The starting design was a 68-residue minibinder that lay against a GNAT family N-acetyltransferase from Pseudomonas, mainly through its first and third helices. All structures and binding effects here were predictions from modelled interfaces, not measurements.

Target sequence: MHNGGGMLAIRPVEATDWQSYRDLRLRALRDSQEAFASTHERESGRDDDDWRTRVSAVASSSIAQAFFAHLNNEACGLVWCKASDVEPGVVEIFQMWVAPDARGIGAGSALLERAIKWAEDHGAARVRLGVTIADSPAMNLYKASGFHEVGAPEPLREDSALMSQSMELNLGPRPARKDARG

Starting design: DFREDLEKDFLEFLRKLRKMGVRIREENREELWELFVEFLRERGSFNEDERERIRTIFLQLFLIMYAQ

The two are predicted to dock like this:
């Protein structure tokens, strides 16, 4: 008996994934441009060496990590996380995206959970992200995961009427989400 | 591990700059590189024979931290 059902897997981006990463990132910027501060025009001009360097850098880093979501071995989502350059104990999440044909099956939640786990494994007290202020599943996901708004909205881009809201999750002194000790 | 130690130093360097009110921006990357070299020298961690290796890693780390 074979099981051909949809299999969702989250895994680290590796240096050899740079072409898959590029393709998925450019698709995200084209299909969901209001979700990001960067643009398809800006990033589509990068040559192969630029993409390879970016992906190799994150894949070999201990202060940042990127993850793919795969559905049936095809990359369908991504997320980045990195240590804060302002404050120890804070991890920032960005580039969160799931392809439309892979939505509704928990890929976004799985990516977020994996990034939060990375933050926990690195001793973070808080996780921080920015999300576009819009009627969107992303805002609902973050609120349902325990994120709360911090600070005032800021423009998404200098030429955009869209606003971004910073949000934060406390992993605090009584963490509900660390590996519970039995 | 050379890379892990350098990454730890880099993050500490950035936080020190932030405390001092130094802006970290793409247009001053070369000045930040020179400051990083001095930061490593003050700690006894800079080997001139490894300058190009350190610079390559610095540029990668700057790319990671400068916002994707």
């Amino acid at each position: 008996m074979h099981n051909g059902g949809g299999m969702l897997a989250i895994r680290p981006v590796e240096a050899t994934d740079w072409q898959s990463y590029r393709d998925l990132r450019l698709r995200a910027l084209r299909d969901s441009q209001e979700a990001f501060a960067s643009t398809h025009e800006r990033e589509s001009g990068r040559d192969d060496d630029d993409w390879r360097t970016r992906v190799s850098a994150v894949a070999s880093s201990s202060i940042a990590q990127a993850f793919f979501a795969h559905l049936n071995n095809e990359a369908c989502g991504l997320v980045w996380c990195k240590a804060s350059d302002v404050e120890p104990g804070v991890v920032e999440i960005f580039q969160m995206w799931v392809a439309p044909d892979a939505r509704g099956i928990g890929a976004g939640s799985a990516l977020l959970e994996r990034a939060i786990k990375w933050a926990e494994d690195h001793g973070a007290a808080r996780v921080r992200l920015g999300v576009t202020i819009a009627d969107s599943p992303a805002m609902n996901l973050y609120k349902a995961s325990g994120f709360h708004e911090v600070g005032a909205p800021e423009p998404l881009r200098e030429d955009s009427a869209l606003m971004s809201q910073s949000m934060e999750l406390n992993l605090g002194p009584r963490p509900a989400r660390k590996d519970a000790r039995g | 591990d050379f890379r892990e130690d350098l990454e730890k130093d880099f993050l500490e360097f950035l936080r020190k700059l932030r405390k001092m009110g130094v802006r970290i921006r793409e247009e001053n990357r070369e000045e930040l590189w020179e400051l990083f070299v001095e930061f490593l020298r003050e700690r006894g961690s800079f080997n001139e024979d490894e300058r190009e290796r350190i610079r390559t890693i610095f540029l990668q780390l700057f790319l990671i931290m400068y916002a994707q």

The binder's first helix ran from the target's Ser60–Ile63 loop to its Ser84–Pro88 loop. The third helix rested on the target helix bearing Thr53, Arg54, Ala57 and Val58, and the tail reached the target's Trp80 and Phe94. Each design was compared with the reference, the best so far, initially this starting sequence.

## Design 1

The mutations were glutamate 7 to glutamine, phenylalanine 10 to leucine and glutamine 68 to valine. On the target, Glu7 had hydrogen-bonded to Ser61 and Ser62, Phe10 had grazed Ile63, and Gln68 had rested on Trp80 and Phe94.

The resulting interface was predicted to be less stable. The binder shifted, Gln7 made neither serine bond, and Val68 moved to the target's Arg25 and Ser38. Losing the serine bonds may have mattered, though no mutation was isolated.

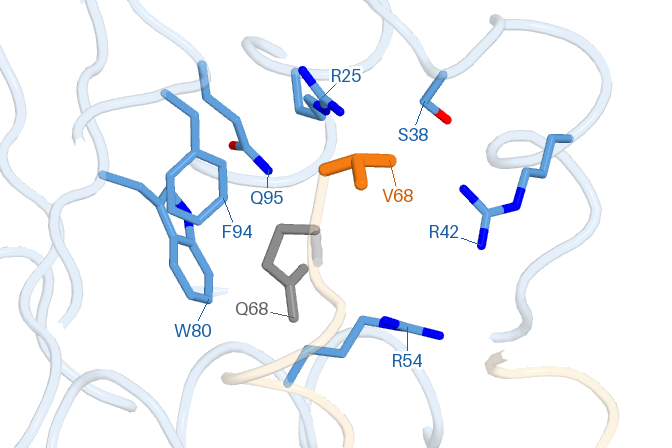
Glutamine 68 to valine near the target's Arg25, Ser38 and Trp80, with the old side chain gray, the new one orange and target residues blue. Dashes in these pictures mark polar contacts in a single prediction; the discussion ignores those that don't recur across predictions.

## Design 2

This design changed glutamate 7 to methionine, leucine 11 to serine and glutamine 68 to glutamate. Glu7 had held the target's serines, Leu11 its Ile63 and Ala83, and Gln68 its aromatic pair.

Carrying these, the binder formed a weaker predicted interaction than the reference. In a shifted pose, Met7 touched only the target's Ile63 and Ser11 made no lasting contact. A salt bridge from Glu68 to the target's Arg42 apparently could not compensate.

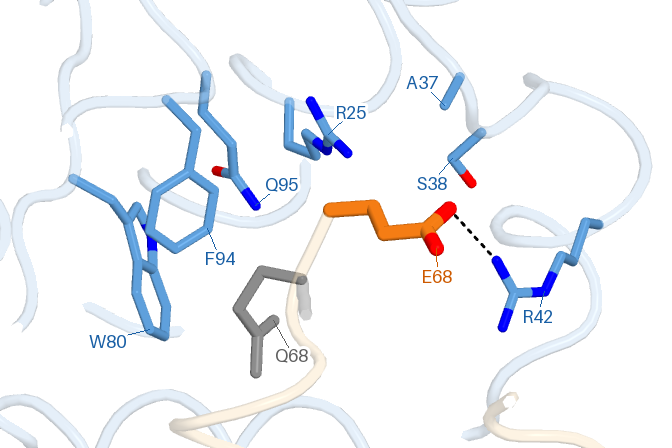
Glutamine 68 to glutamate near the target's Arg25, Arg42 and Trp80.

## Design 3

Here the mutations were arginine 3 to glutamine, arginine 18 to valine and leucine 63 to tryptophan. The old residues had met, respectively, the target's Ser60, its Asp85 and Val86, and its Thr53 and Arg54.

The modelled complex was likely about as tight as the reference. Gln3 kept a hydrogen bond to the target's Ser60 backbone, and Trp63 lay on its Thr53. Val18 gave up the salt bridge to the target's Asp85, suggesting that this pairing was dispensable.

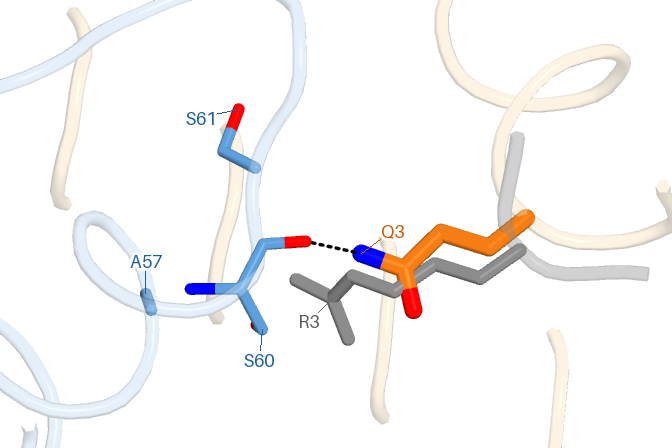
Arginine 3 to glutamine beside the target's Ala57, Ser60 and Ser61.

## Design 4

The single mutation was leucine 63 to valine, at a third-helix position that had packed against the target's Thr53 and Arg54.

The predicted effect on binding was neutral. Val63 still touched the target's Arg54. With both larger and smaller hydrophobic residues accepted, this position seemed to have room to spare.

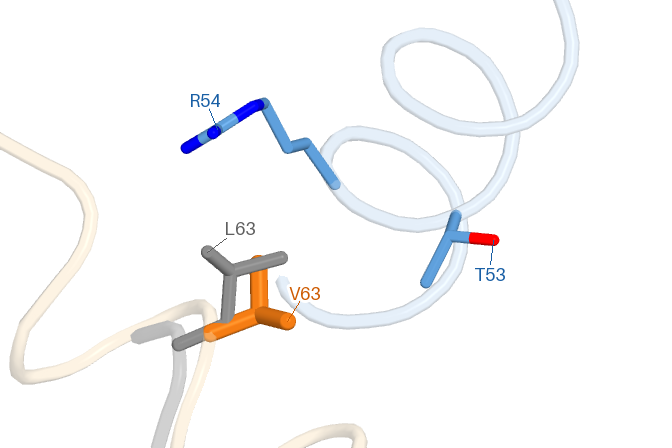
Leucine 63 to valine beside the target's Thr53 and Arg54.

## Design 5

This design combined arginine 15 to valine, arginine 18 to histidine and isoleucine 64 to histidine. The arginines had gripped the target loop around Asp85, and Ile64 had packed on the target's Ala57 and Val58.

After these mutations, the binder was expected to bind far more loosely. No reliable pose emerged, so there were no contacts to explain the result.

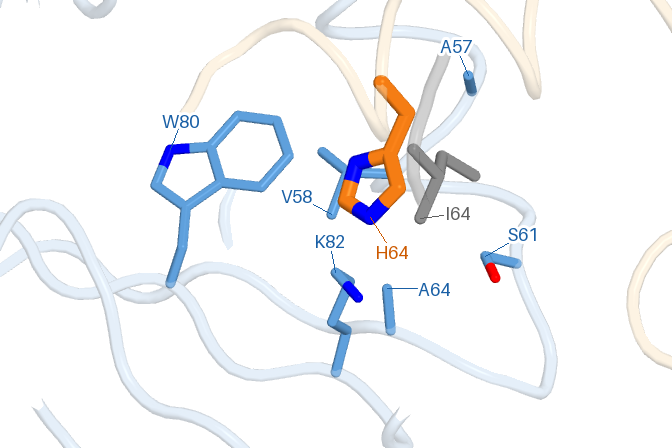
Isoleucine 64 to histidine near the target's Ala57, Val58 and Trp80.

## Design 6

One mutation was made in the binder's tail, alanine 67 to glutamate. The alanine had made no consistent contact with the target.

The mutation was predicted to favor complex formation strongly, and this design became the reference. Glu67 formed a salt bridge with the target's Arg54, hydrogen-bonded to its Gln95, packed on its Trp80 and Phe94, and bonded through the backbone to its Lys82. The binder's Gln68 gained hydrogen bonds to the target's Arg25 and Arg42. A longer, acidic side chain probably anchored the tail, outweighing repulsion from the target's nearby Glu43.

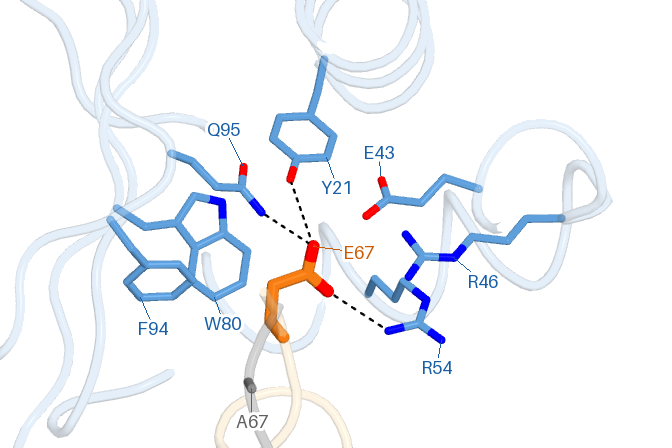
Alanine 67 to glutamate among the target's Glu43, Arg54, Trp80, Phe94 and Gln95.

## Design 7

The mutation was glutamate 7 to leucine. Glu7 had hydrogen-bonded to the target's Ser61 and Ser62 and packed against its Ile63.

The modelled interface was far less stable. Leu7 kept only the contact with the target's Ile63, and the binder's Arg3 lost hold of the target's Ser60. Leucine's side chain cannot hydrogen-bond, which probably freed this end of the helix.

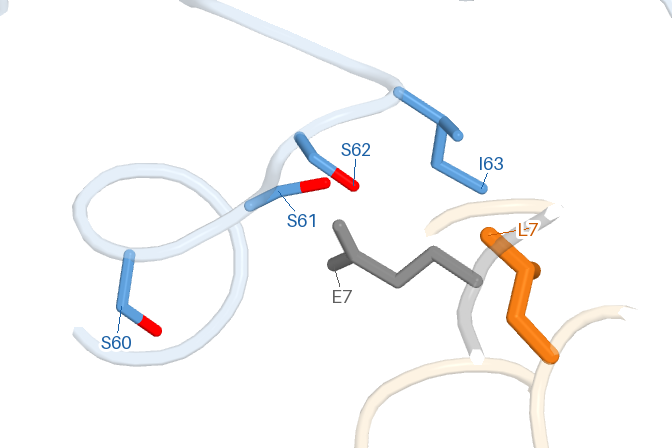
Glutamate 7 to leucine beside the target's Ser61, Ser62 and Ile63.

## Design 8

This design carried glutamate 7 to aspartate, glutamine 60 to aspartate and glutamine 68 to arginine. On the target, Glu7 had bonded to Ser61 and Ser62, Gln60 had touched Ala57, and Gln68 had bonded to Arg25 and Arg42.

The predicted interaction roughly matched that of the reference. Asp7 still bonded to the target's Ser62, Asp60 touched its Ala57, and Arg68 kept the backbone bond to its Arg25. A shorter carboxylate apparently sufficed at position 7.

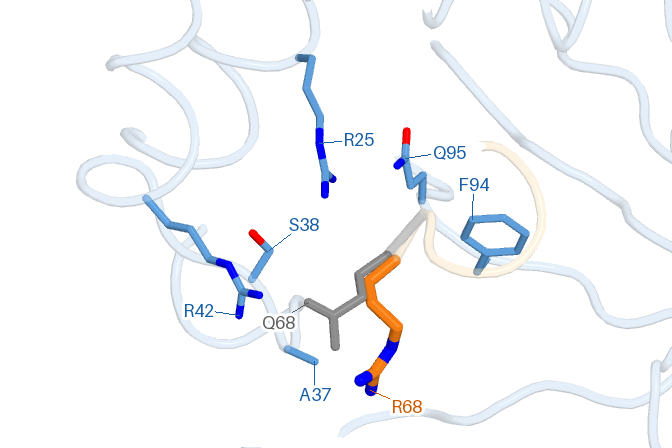
Glutamine 68 to arginine near the target's Arg25, Arg42 and Gln95.

## Design 9

The mutations were phenylalanine 10 to valine, arginine 15 to glutamine and isoleucine 64 to glutamine. Phe10 had brushed the target's Ile63, Arg15 had lain along its Ser84–Pro88 loop, and Ile64 had covered its Ala57 and Val58.

The complex was predicted to be much looser, and the binder could not be placed with confidence. As in design 5, positions 15 and 64 changed together, leaving their roles unresolved.

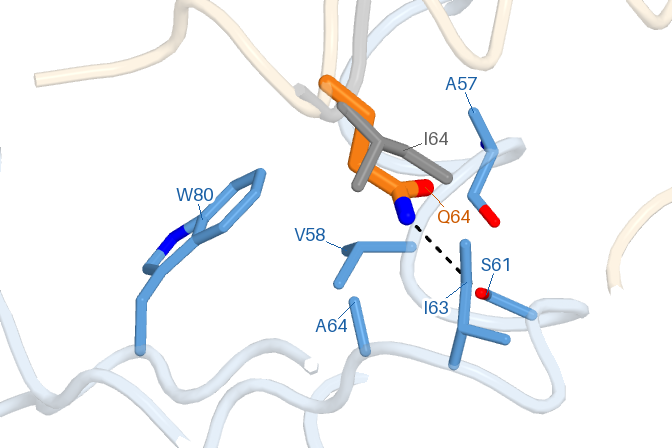
Isoleucine 64 to glutamine near the target's Ala57, Val58 and Ile63.

## Design 10

A single mutation, leucine 11 to asparagine, replaced a first-helix residue that had packed on the target's Ile63 and Ala83.

The computed verdict on binding was strongly unfavorable. Asn11 only skimmed the target's Asp85, and the binder's Arg15 lost its contacts with the target's Ser84, Asp85 and Val86. A polar amide probably suited this hydrophobic patch poorly, unsettling the next helical turn too.

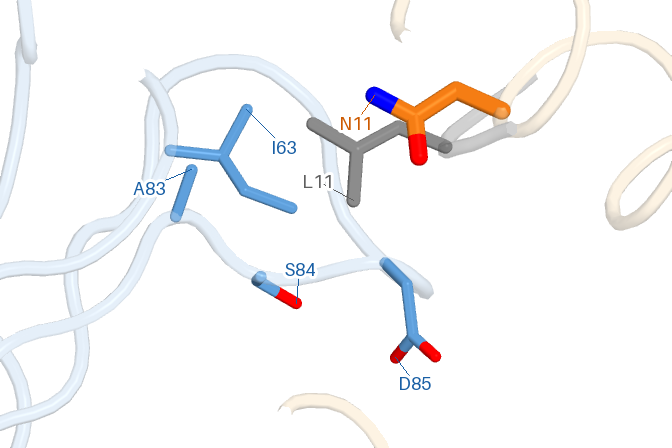
Leucine 11 to asparagine near the target's Ile63, Ala83 and Asp85.

## Design 11

This design changed lysine 8 to isoleucine, leucine 11 to methionine and arginine 15 to lysine. Lys8 had made no regular contact, Leu11 had covered the target's Ile63 and Ala83, and Arg15 had bonded to its Ser84 backbone and packed along that loop.

Afterward, the binder was expected to bind more loosely. Ile8 stayed clear and Met11 preserved the packing, but Lys15 merely brushed the target's Asp85. Positive charge alone seemed insufficient at position 15, although the mutations were not separated.

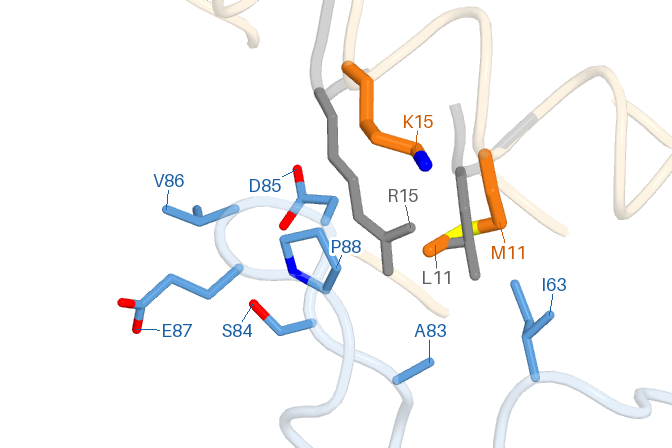
Leucine 11 to methionine and arginine 15 to lysine near the target's Ile63, Ala83 and Asp85.

## Design 12

The mutations were glutamate 7 to threonine, isoleucine 64 to tyrosine and glutamine 68 to leucine. The old residues had engaged, respectively, the target's Ser61 and Ser62, its Ala57 and Val58, and its Arg25 and Arg42.

Relative to the reference, they seemed in the model to disfavor complex formation heavily. No dependable pose was found, so lost hydrogen bonds at position 7 and crowding at position 64 remained guesses.

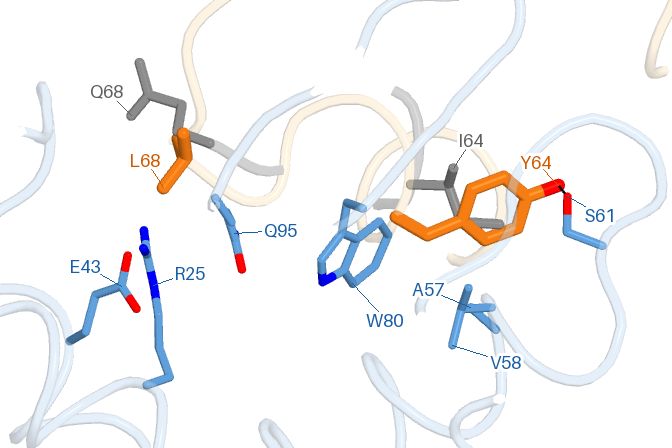
Isoleucine 64 to tyrosine and glutamine 68 to leucine near the target's Arg25, Ala57 and Val58.

## Design 13

This design combined leucine 14 to asparagine, leucine 61 to tyrosine and glutamine 68 to alanine. On the target, Leu14 had touched Asp85, Leu61 had touched Ile63, and Gln68 had bonded to Arg25 and Arg42.

The predicted interface was less stable. Asn14 and Tyr61 kept the same partners, while Ala68 lost both hydrogen bonds and settled on the target's Trp80, which the binder's Glu67 left. This rearranged tail may have contributed.

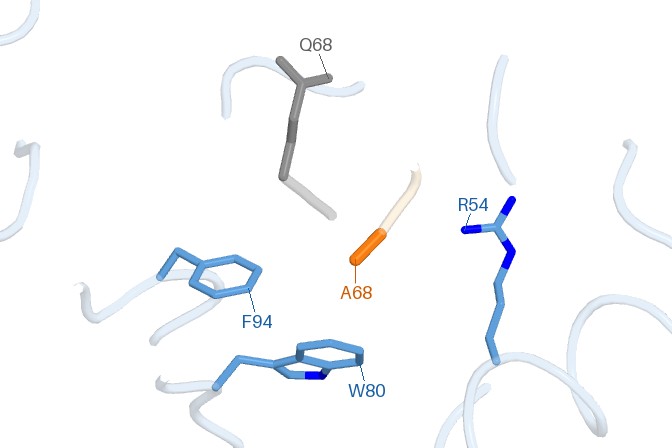
Glutamine 68 to alanine near the target's Arg54, Trp80 and Phe94, with the old binder overlaid on the new pose.

## Design 14

The mutations were arginine 18 to lysine, methionine 65 to phenylalanine and glutamate 67 to asparagine. Arg18 had paired with the target's Asp85, Met65 had met its Lys82 and Asp85, and Glu67 had engaged its Arg54 and surrounding residues.

Carrying these, the binder made a weaker computed interaction. Lys18 kept the salt bridge and Phe65 still packed, but Asn67 offered only backbone bonds to the target's Arg46 and Arg54. Losing glutamate's charge and reach was the likeliest cause.

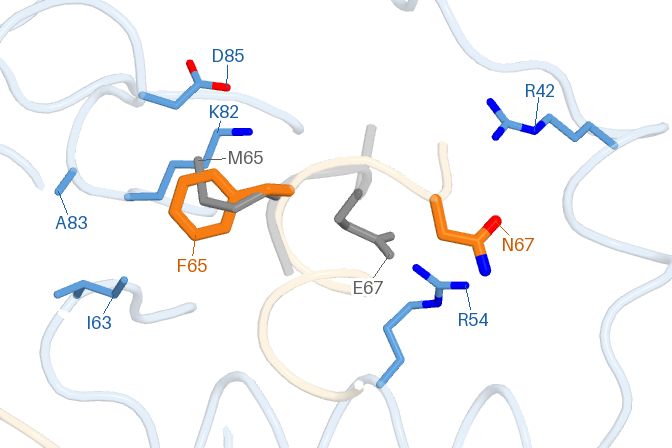
Glutamate 67 to asparagine and methionine 65 to phenylalanine near the target's Arg54, Lys82 and Asp85, with the old binder overlaid on the new pose.

## Design 15

This design carried aspartate 5 to asparagine, arginine 15 to histidine and serine 45 to leucine. Only Arg15 had steadily touched the target, along its Ser84–Pro88 loop.

The complex was predicted to be tighter, and all three mutations entered the reference. His15 kept the bond to the target's Ser84 backbone and added packing on its Glu87, while the binder's Arg18 lost its salt bridge. A flat ring may have suited this loop, though Asn5 and Leu45 could have helped without direct contact.

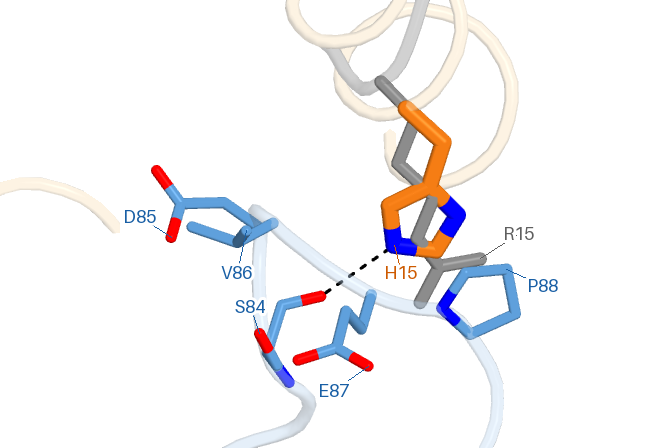
Arginine 15 to histidine along the target's loop from Ser84 to Pro88.

## Design 16

The lone mutation was isoleucine 64 to alanine. The binder's Ile64 had packed against the target's Ala57, Val58 and Ala64, with a backbone bond to its Lys82.

The predicted effect on binding was very unfavorable. The new alanine reached only the target's Ala57, and the binder's Glu7 and Glu67 each lost a hydrogen bond. A methyl group probably underfilled this hydrophobic site, while the earlier histidine, glutamine and tyrosine may have been too polar or bulky.

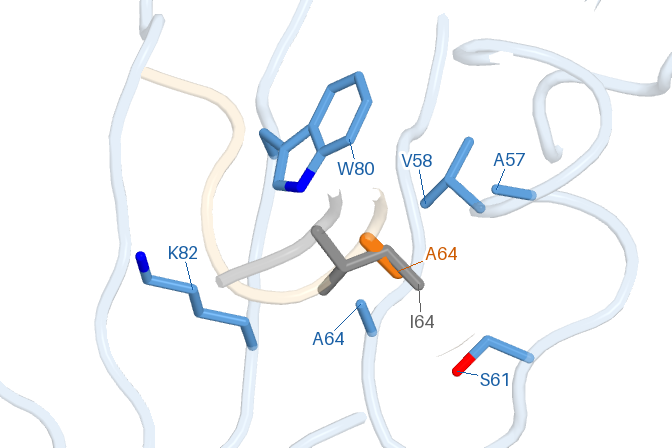
Isoleucine 64 to alanine near the target's Ala57, Val58 and Lys82.

## Design 17

The mutations were arginine 3 to lysine, lysine 8 to glutamine and arginine 18 to histidine. Arg3 had bonded to the target's Ser60, Lys8 had no steady partner, and Arg18 had touched its Val86.

After these, the binder was expected to bind more tightly, and it became the reference. Lys3 and His18 kept the old contacts, and Gln8 lightly touched the target's Ser62, Ile63 and Arg177. The binder's Asp9 gained a salt bridge to the target's Arg181, on which Leu45 now packed. Removing positive charge near these arginines may have helped, though no mutation was isolated.

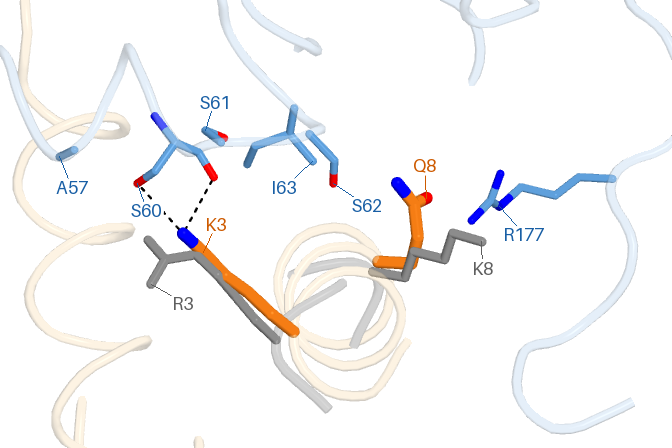
Arginine 3 to lysine and lysine 8 to glutamine near the target's Ser60, Ser62 and Arg177.

## Design 18

This design changed lysine 3 to methionine, aspartate 9 to glycine and leucine 11 to isoleucine. On the target, Lys3 had bonded to Ser60, Asp9 had paired with Arg181, and Leu11 had covered Ile63 and Ala83.

The mutations were predicted to disfavor complex formation. Ile11 preserved the packing, but Met3 lost its hydrogen bonds and Gly9 the salt bridge. Those losses, and perhaps glycine's tendency to weaken helices, were plausible causes.

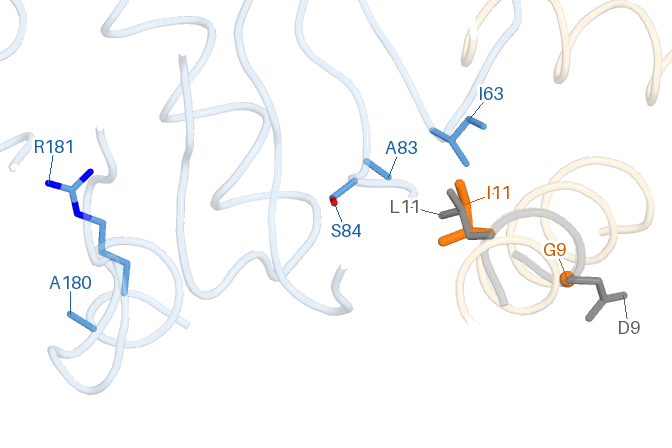
Leucine 11 to isoleucine and aspartate 9 to glycine near the target's Ile63, Ala83 and Arg181.

## What the predictions favored

Design 17 was the best overall, with a confidently modelled interface and far stronger predicted binding than the start. It carried the new residues Lys3, Asn5, Gln8, His15, His18, Leu45 and Glu67.

Final design: DFKENLEQDFLEFLHKLHKMGVRIREENREELWELFVEFLRERGLFNEDERERIRTIFLQLFLIMYEQ

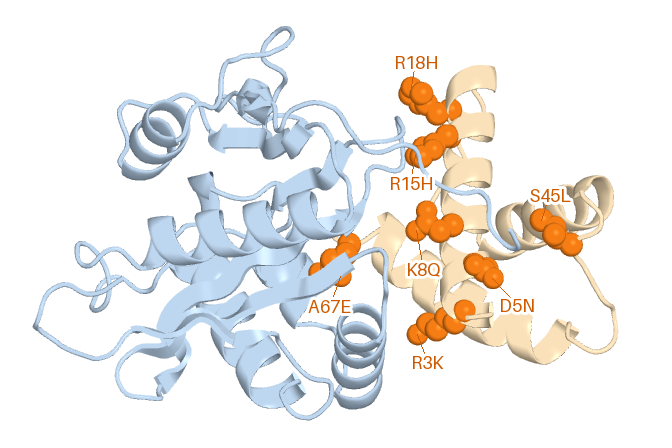
The final complex, with the target pale blue, the binder pale orange and side chains differing from the start as orange spheres.

The predictions favored two hydrophobic anchors on the binder: Leu11 against the target's Ile63 and Ala83, and Ile64 against the patch around its Ala57. They also favored two carboxylates, one at position 7 for the target's Ser61–Ser62 loop and Glu67 for its Arg54. Single mutations supported all four.

Less certainly, they favored histidine at position 15 along the target's Ser84–Pro88 loop, a hydrogen-bond donor at position 3 for its Ser60, and Asp9 facing its Arg181. Binder positions 18 and 63 were tolerant. The changes to avoid were an uncharged residue at position 7 or 67, a small polar residue at 11, and a small, polar or aromatic residue at 64.